# An antibody Fv against a Geobacteraceae ribosome-associated protein

The starting design is an antibody Fv that rests both of its chains on a ribosome-associated protein from Geobacteraceae.

Target: MKIDTDYIKLDSFLKMVDVASSGGEAKVLIATGAVRVNGAEEKRRGRKLYPGDRVDAAGETFLVEGPSHGEADVP

Starting design: VH: EVQLVESGGGLVQPGGSLRLSCAASGFISLLDTIHWVRQSPGKGLEWVARISLLMGLTRYADSVKGRFTISADTSKNTAYLQMNSLRAEDTAIYYCSREDFDLPGALDYWGQGTLVTVSS VL: DIQMTQSPILLSASVGDRVTITCRASQDIDTVLAWYQQRTNGSPRLLIYSASNLYSGVPSRFSGSRSGTDFTLTISSLQPEDIADYYCQQGVGHTWTFGAGTKVEIK

Predicted structure:
């Protein structure tokens, strides 16, 4: 999953990938221990995620990706 | 020990409907996810759908989106696959399986499968 | 969707042989790859999760490895009970995909 910033907060990421429909839903999911970052349980909704990070949530796994390299002639 | 048992398969005409059930026994956590995977002689294993038990979040393969609906009743330890507008290419053995929260991306328990035949 | 290209489709080997099956992902899936065994008339059985971790109860002759987007299942010494179909599966994103399968038989 590509991000267009240097990082994204965990609660925002969960909304971006459609795991949570609201910040409240993301907060609940994170607080219950249902979210892992790089294999470790994460309970901080403000956790910063950078390119190369892995998020496991609600039975889904996402890879945080930065902008594509070598895209001079490709969008 | 977790066990999964599918039921509800059978013969149906194109355009028809079937509802499959996946009854779980043993411990299933609300953090786990239930999947449906099907297998036809010409296609091998094909992932169909999943439901996250905690959030009720559903995902579907493009080939079934809009026609199939996955659901769960956690009080009965049972998941369902409602299949509508069935086509010949939906003919397969349908398996339910569990994704353990501790083993994300993997299916550690599988049922025996239930056969769905869609034929005129 | 992420495509999984599995090879070979058919593998004939003798008991005791080292057997290698490969899967290539069409894009980066990190280590989120599982291997399954399916015997005739049986349900799939998880062998390897997270590309290289042996699932509980699976014999130690099975192993998995990763190099970039190339993944390998190895059976160090093929046994008669290992006659089966083998599938890889990626678990990244909203949709999952399986490889086309490898039939392993004794020649």
């Amino acid at each position: 999953m590509k991000i267009d910033t240097d990082y994204i907060k965990l609660d925002s990421f969960l909304k971006m990938v459609d795991v949570a429909s609201s910040g409240g839903e993301a907060k609940v999911l994170i607080a219950t221990g249902a979210v892992r970052v790089n294999g470790a349980e994460e309970k901080r909704r403000g956790r910063k995620l950078y390119p190369g990070d892995r998020v496991d949530a609600a039975g889904e796994t996402f890879l945080v990706e930065g902008p594509s390299h070598g895209e001079a002639d490709v969008p | 020990e977790v066990q999964l048992v599918e039921s509800g398969g059978g013969l149906v005409q194109p355009g028809g409907s079937l509802r499959l059930s996946c009854a779980a026994s043993g411990f299933i956590s609300l953090l786990d996810t239930i999947h449906w995977v099907r297998q036809s002689p010409g296609k091998g294993l094909e992932w169909v759908a999943r439901i996250s038990l905690l959030m009720g979040l559903t995902r579907y393969a493009d080939s079934v989106k809009g026609r199939f609906t996955i659901s769960a009743d956690t009080s009965k330890n049972t998941a369902y696959l409602q299949m509508n507008s069935l086509r010949a290419e939906d003919t397969a053995i349908y398996y339910c399986s569990r994704e353990d929260f501790d083993l994300p991306g993997a299916l550690d328990y599988w049922g025996q499968g239930t056969l769905v035949t869609v034929s005129s | 969707d992420i495509q999984m290209t599995q090879s070979p489709i058919l593998l004939s080997a003798s008991v005791g042989d080292r057997v290698t099956i490969t899967c290539r992902a069409s894009q980066d899936i990190d280590t989120v790859l599982a291997w399954y065994q399916q015997r005739t008339n049986g349900s799939p059985r998880l062998l390897i999760y997270s590309a290289s971790n042996l699932y509980s109860g699976v014999p130690s002759r099975f192993s998995g490895s990763r190099s970039g987007t190339d993944f390998t299942l190895t059976i160090s010494s093929l046994q008669p009970e290992d006659i089966a179909d083998y599938y890889c599966q990626q678990g990244v994103g909203h949709t999952w995909t399986f490889g086309a399968g490898t039939k392993v038989e004794i020649k």

Numbering runs sequentially along each chain, without an antibody scheme. Heavy-chain CDR-H2 lies across target helices and reaches target Glu60, while CDR-H3 sits by target Arg36. The light-chain loops meet the target strand from Thr61 to Leu63.

Every structure and binding effect here is computed; none comes from a laboratory measurement. Each replacement is made in the best design so far, called the template, and judged against it.

## The heavy-chain loops near target Ala34

Heavy-chain Phe101 lies against target Ala34 and Arg36, and its backbone hydrogen-bonds to Arg36. How would binding shift if the binder took on F101V?

Prediction: It would likely weaken greatly. The design finds no dependable position on the target. Valine may be too short to supply packing that this template relies on.

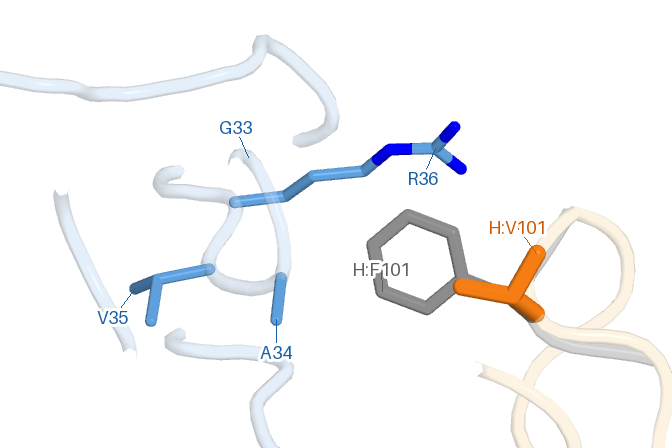
Heavy-chain F101V is laid onto the template's pose, with the old side chain gray, the new one orange and target Gly33 to Arg36 blue. In every panel, a dashed line is a polar contact in that particular model; the text follows the consensus of the predictions, so the two can differ.

Heavy-chain Leu54 only grazes target Leu29, Thr32 and Ala34. Does L54V represent an improvement?

Prediction: No, a large regression. No reliable complex emerges, which such faint contacts do not explain.

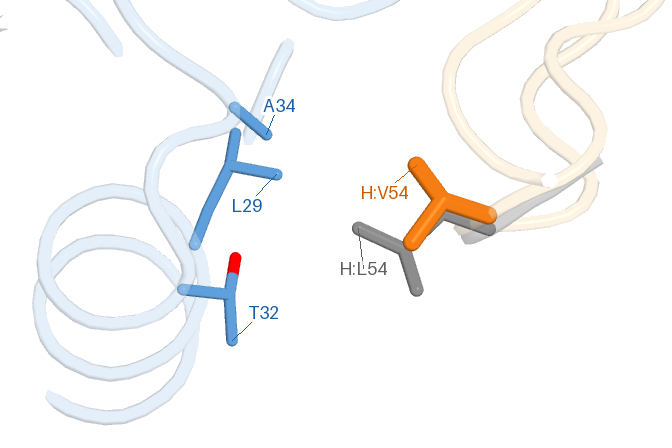
Heavy-chain L54V is shown with target Leu29, Thr32 and Ala34.

Return to heavy-chain Phe101, still resting on target Ala34 and Arg36. Does F101D strengthen binding?

Prediction: No, binding gets much weaker. The model cannot place the binder with confidence. Aspartate could in principle pair with arginine, but in this template its charge apparently cannot stand in for the ring.

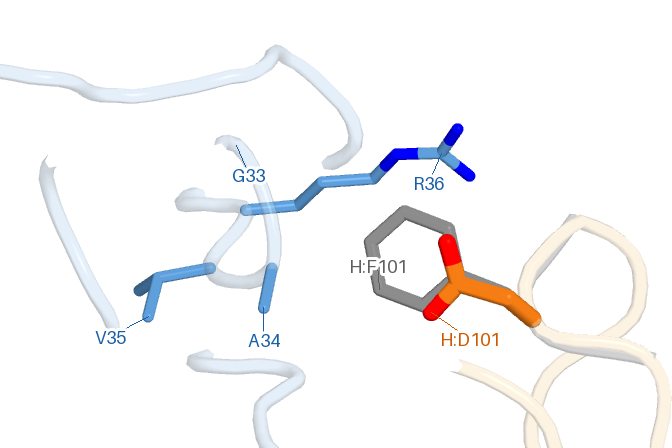
Heavy-chain F101D is laid onto the template's pose beside target Gly33 to Arg36.

## Light-chain CDR-L3

Light-chain His94 hydrogen-bonds to the backbone of target Val17 and leans on target Phe62. What would you expect from H94K?

Prediction: Expect stronger binding, probably. Lysine keeps the Phe62 contact and trades the hydrogen bond for a salt bridge with target Asp18, while heavy-chain Arg59 loses its own bridge to Asp18. A longer, more reliably positive side chain plausibly suits this acidic spot. H94K joins the template.

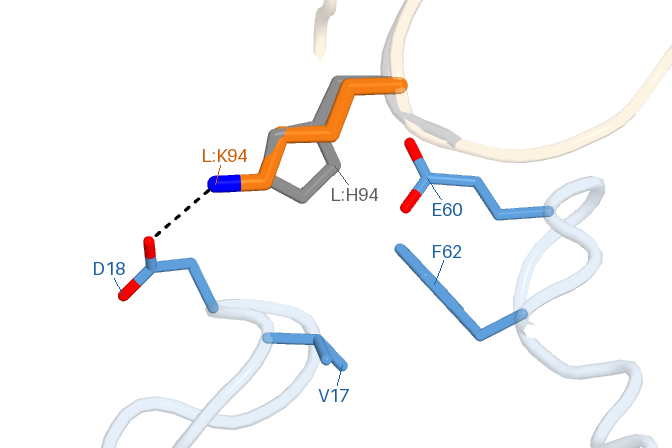
Light-chain H94K is shown with target Val17, Asp18, Glu60 and Phe62.

Light-chain Gly91 just brushes target Thr61. Does G91Q help, hurt or make no difference?

Prediction: It hurts. Glutamine makes no more of Thr61 than glycine does, so the contacts offer no explanation. Perhaps the loop needs glycine's small size or backbone freedom.

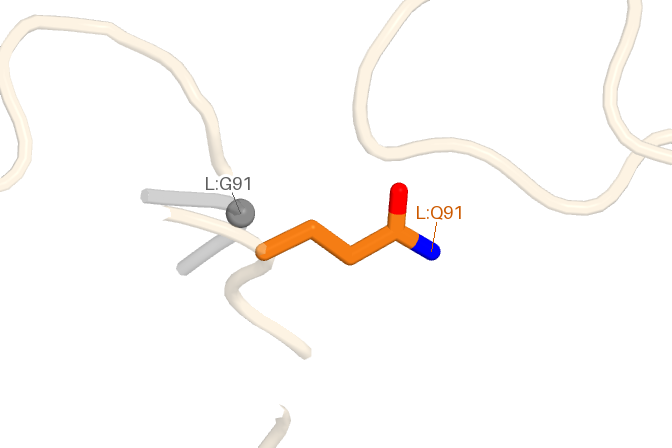
Light-chain G91Q is shown with no target residue near enough to draw.

## Around target Val17, Leu29 and the Glu60 strand

Heavy-chain Arg59 hydrogen-bonds to the backbone of target Val17 and Asp18, and lies along target Glu60 in a salt bridge. How would binding shift with R59L?

Prediction: It would likely weaken sharply. The model settles on no clear binding mode. Leucine's side chain offers neither charge nor hydrogen-bond donors, which probably accounts for the loss.

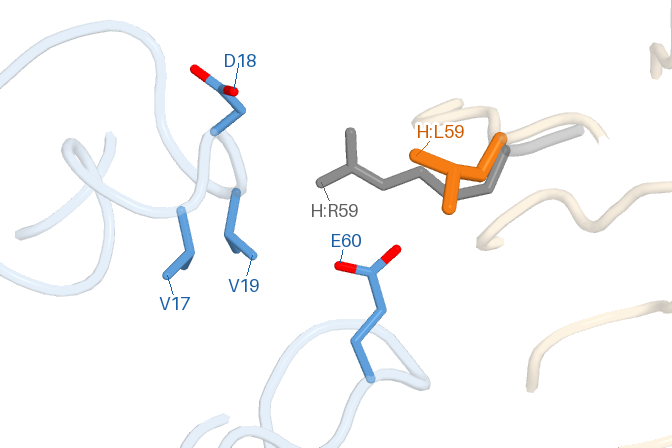
Heavy-chain R59L is laid onto the template's pose by target Val17, Asp18, Val19 and Glu60.

Heavy-chain Met55 rests against Glu25 and Leu29 on a target helix. Is M55K an improvement?

Prediction: No, a severe regression. The binder's placement becomes uncertain. Although Glu25 offers an opposite charge, the site seems to prefer methionine's nonpolar cover for Leu29.

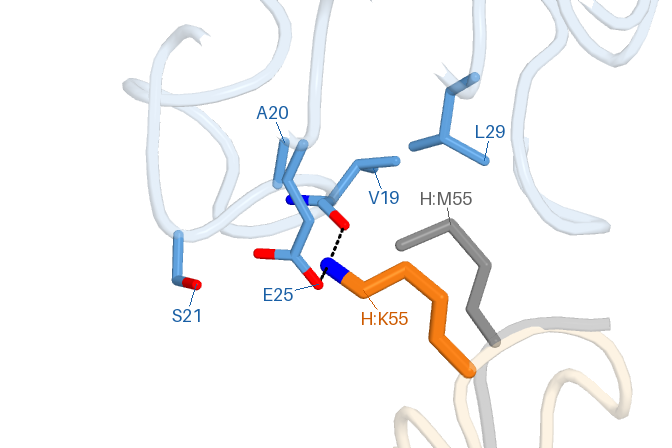
Heavy-chain M55K is shown with target residues including Val19, Glu25 and Leu29.

Light-chain Gly91 remains at the fringe of target Thr61. Does G91L strengthen binding?

Prediction: No, binding gets weaker. Leucine scarcely reaches Thr61, though light-chain Lys94 gains contact with target Val17. With polar and nonpolar replacements both losing, the likelier problem is added bulk or reduced flexibility.

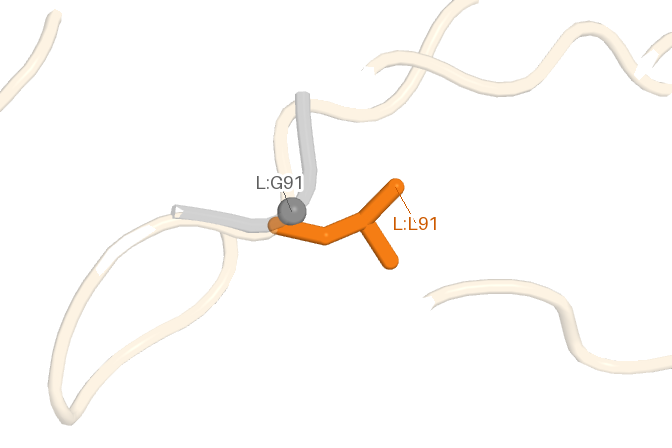
Light-chain G91L is shown without target residues, as none lies close enough.

Heavy-chain Arg59 still links target Glu60 to the backbone of target Val17 and Asp18. What would you expect from R59H?

Prediction: Expect much weaker binding. No convincing complex forms in the model. Histidine can hydrogen-bond, but it is shorter and mostly uncharged; together with leucine, it suggests that arginine's reach and charge matter.

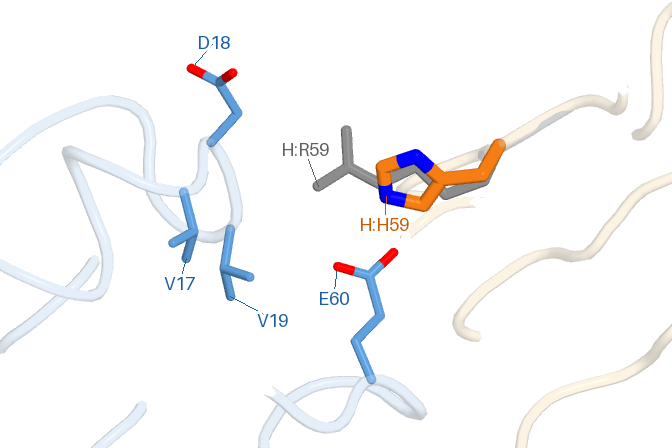
Heavy-chain R59H is laid onto the template's pose near target Val17, Asp18, Val19 and Glu60.

## The heavy-chain loops over target Arg36 and Ala58 to Glu60

Heavy-chain Phe101 continues to cover target Ala34 and Arg36, its backbone bonded to the latter. Is F101S helpful, harmful or neutral?

Prediction: Very harmful. The binder has no well-defined seat on the target. Like valine and aspartate, serine is short, and it probably removes support that the interface needs at this stage.

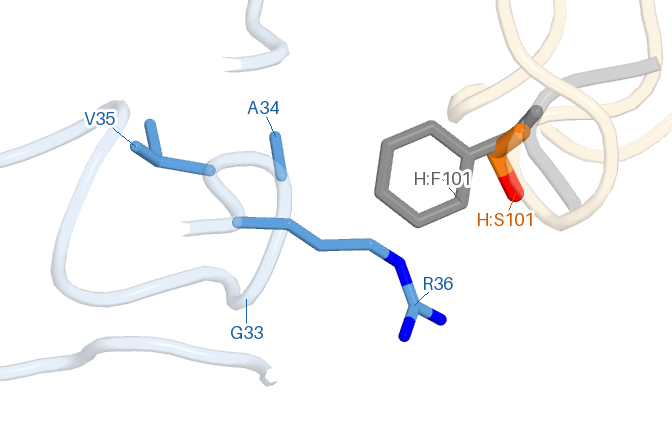
Heavy-chain F101S is shown with target Gly33 to Arg36.

Heavy-chain Arg50 presses against target Glu60 and forms a salt bridge with it. How would binding shift with R50H?

Prediction: It would likely weaken a great deal. The modelled arrangement is no longer trustworthy. Histidine presumably cannot maintain the bridge, and heavy-chain Arg59 alone seems insufficient to hold Glu60.

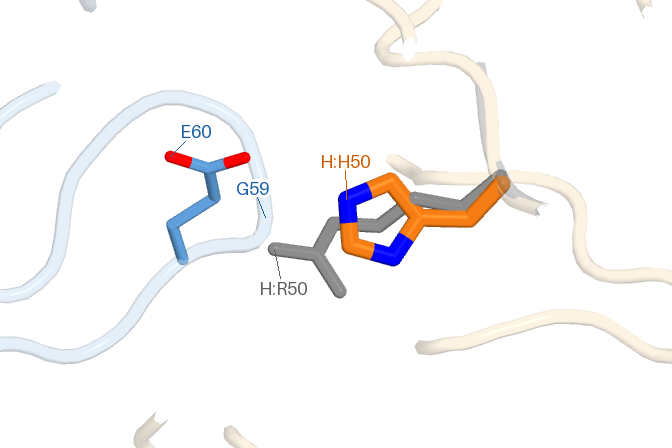
Heavy-chain R50H is laid onto the template's pose next to target Gly59 and Glu60.

Heavy-chain Ser52 sits against target Ala58. Does S52F represent an improvement?

Prediction: Yes, an improvement. Phenylalanine keeps Ala58 and also reaches target Leu29. The ring likely fills a nonpolar space between helix and loop that serine leaves open. S52F is carried forward.

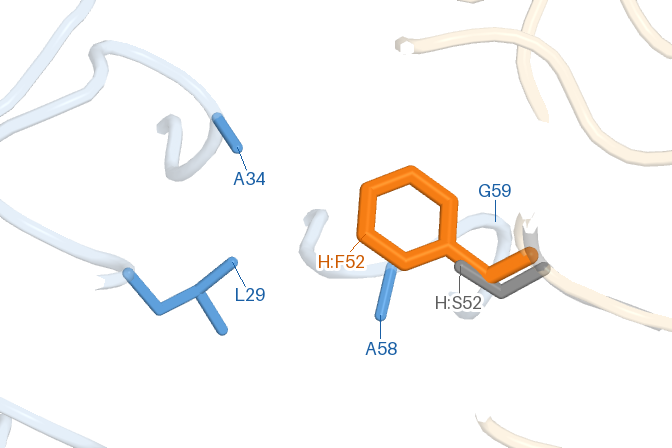
Heavy-chain S52F is shown with target Leu29, Ala34, Ala58 and Gly59.

Heavy-chain Leu57 makes nonpolar contact with target Val19. Does L57G strengthen binding?

Prediction: No, binding stays about the same. Glycine has no lasting contact with the target, but heavy-chain Leu54 now settles against target Thr32. That may compensate, or the Val19 contact may be worth little. The template keeps its leucine.

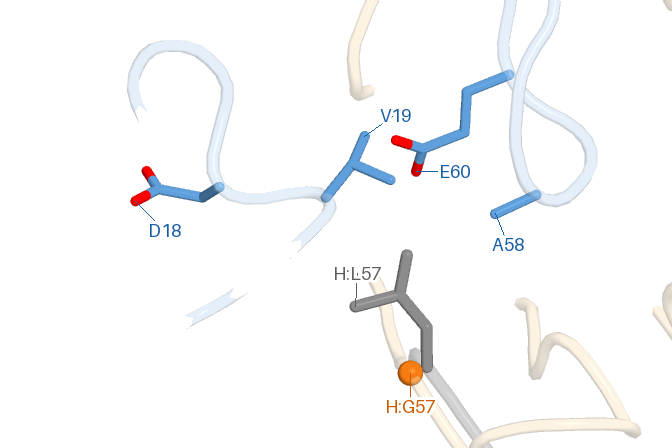
Heavy-chain L57G is shown with target Asp18, Val19, Ala58 and Glu60.

Heavy-chain Glu99 lies against target Gly59. What would you expect from E99Q?

Prediction: Expect stronger binding, probably. Glutamine stays against Gly59 and adds a hydrogen bond to its backbone. The amide can donate a hydrogen where glutamate cannot, and removing negative charge near target Glu60 may also help.

Elsewhere, light-chain Thr31 regains the hydrogen bond to target Arg54 seen in the starting design. Heavy-chain Phe101 loses its backbone bond to target Arg36, and heavy-chain Pro104 leaves target Asp56. E99Q enters the template.

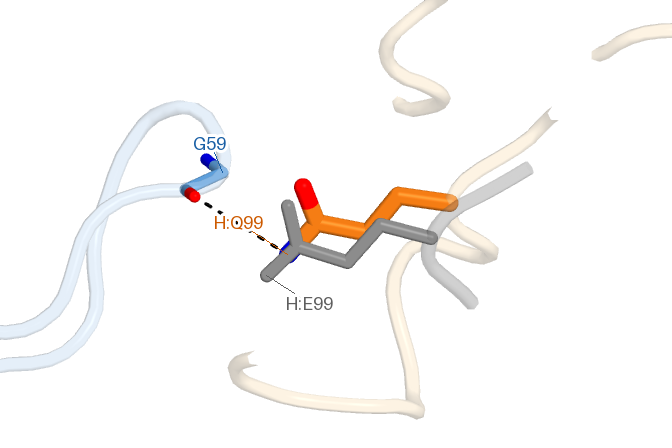
Heavy-chain E99Q is shown with target Gly59.

In this template, heavy-chain Phe101 still lies on target Ala34 and Arg36. Does F101E help, hurt or make no difference?

Prediction: It is roughly neutral, and the template keeps phenylalanine. Glutamate holds no consistent target contact, so contacts do not explain why it is tolerated when valine, aspartate and serine are not. The accumulated replacements may have made the ring less necessary, but side chain and template both differ, so the cause remains open.

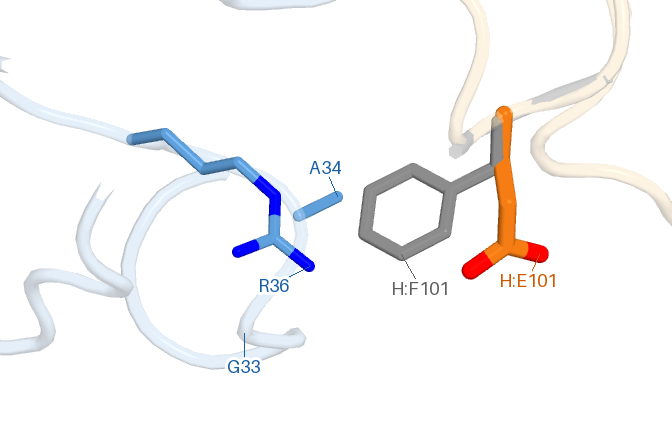
Heavy-chain F101E is shown with target Gly33, Ala34 and Arg36.

## The whole interface

The best design combines light-chain H94K with heavy-chain S52F and E99Q. It is predicted to bind far better than the starting design, with a confidently modelled interface.

Final design: VH: EVQLVESGGGLVQPGGSLRLSCAASGFISLLDTIHWVRQSPGKGLEWVARIFLLMGLTRYADSVKGRFTISADTSKNTAYLQMNSLRAEDTAIYYCSRQDFDLPGALDYWGQGTLVTVSS VL: DIQMTQSPILLSASVGDRVTITCRASQDIDTVLAWYQQRTNGSPRLLIYSASNLYSGVPSRFSGSRSGTDFTLTISSLQPEDIADYYCQQGVGKTWTFGAGTKVEIK

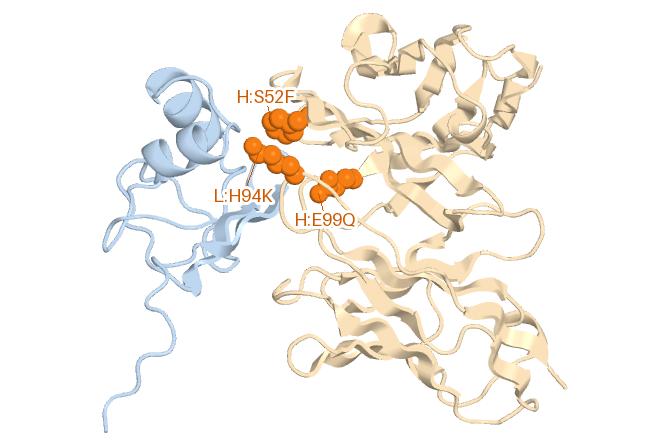
The final complex has the target pale blue, the binder pale orange and the side chains that differ from the start as orange spheres.

What does this target want from a binder? The predictions favor long, positive side chains facing its acidic residues: heavy-chain Arg50 and Arg59 at target Glu60, and light-chain Lys94 at target Asp18. They favor nonpolar cover for target Leu29 from heavy-chain Phe52 and Met55, and a neutral hydrogen-bonding side chain, heavy-chain Gln99, at target Gly59. Heavy-chain Asp102 pairs with target Arg36, and light-chain Gly93 bonds backbone to backbone with target Thr61, though neither is tested by replacement.

The predictions disfavor leucine or histidine in place of heavy-chain Arg59, histidine for heavy-chain Arg50, lysine for heavy-chain Met55, valine for heavy-chain Leu54 and bulk at light-chain Gly91. Heavy-chain Leu57 appears dispensable. At heavy-chain position 101, phenylalanine remains the safest predicted choice: short side chains fare badly in earlier templates, and glutamate only matches it in the final one.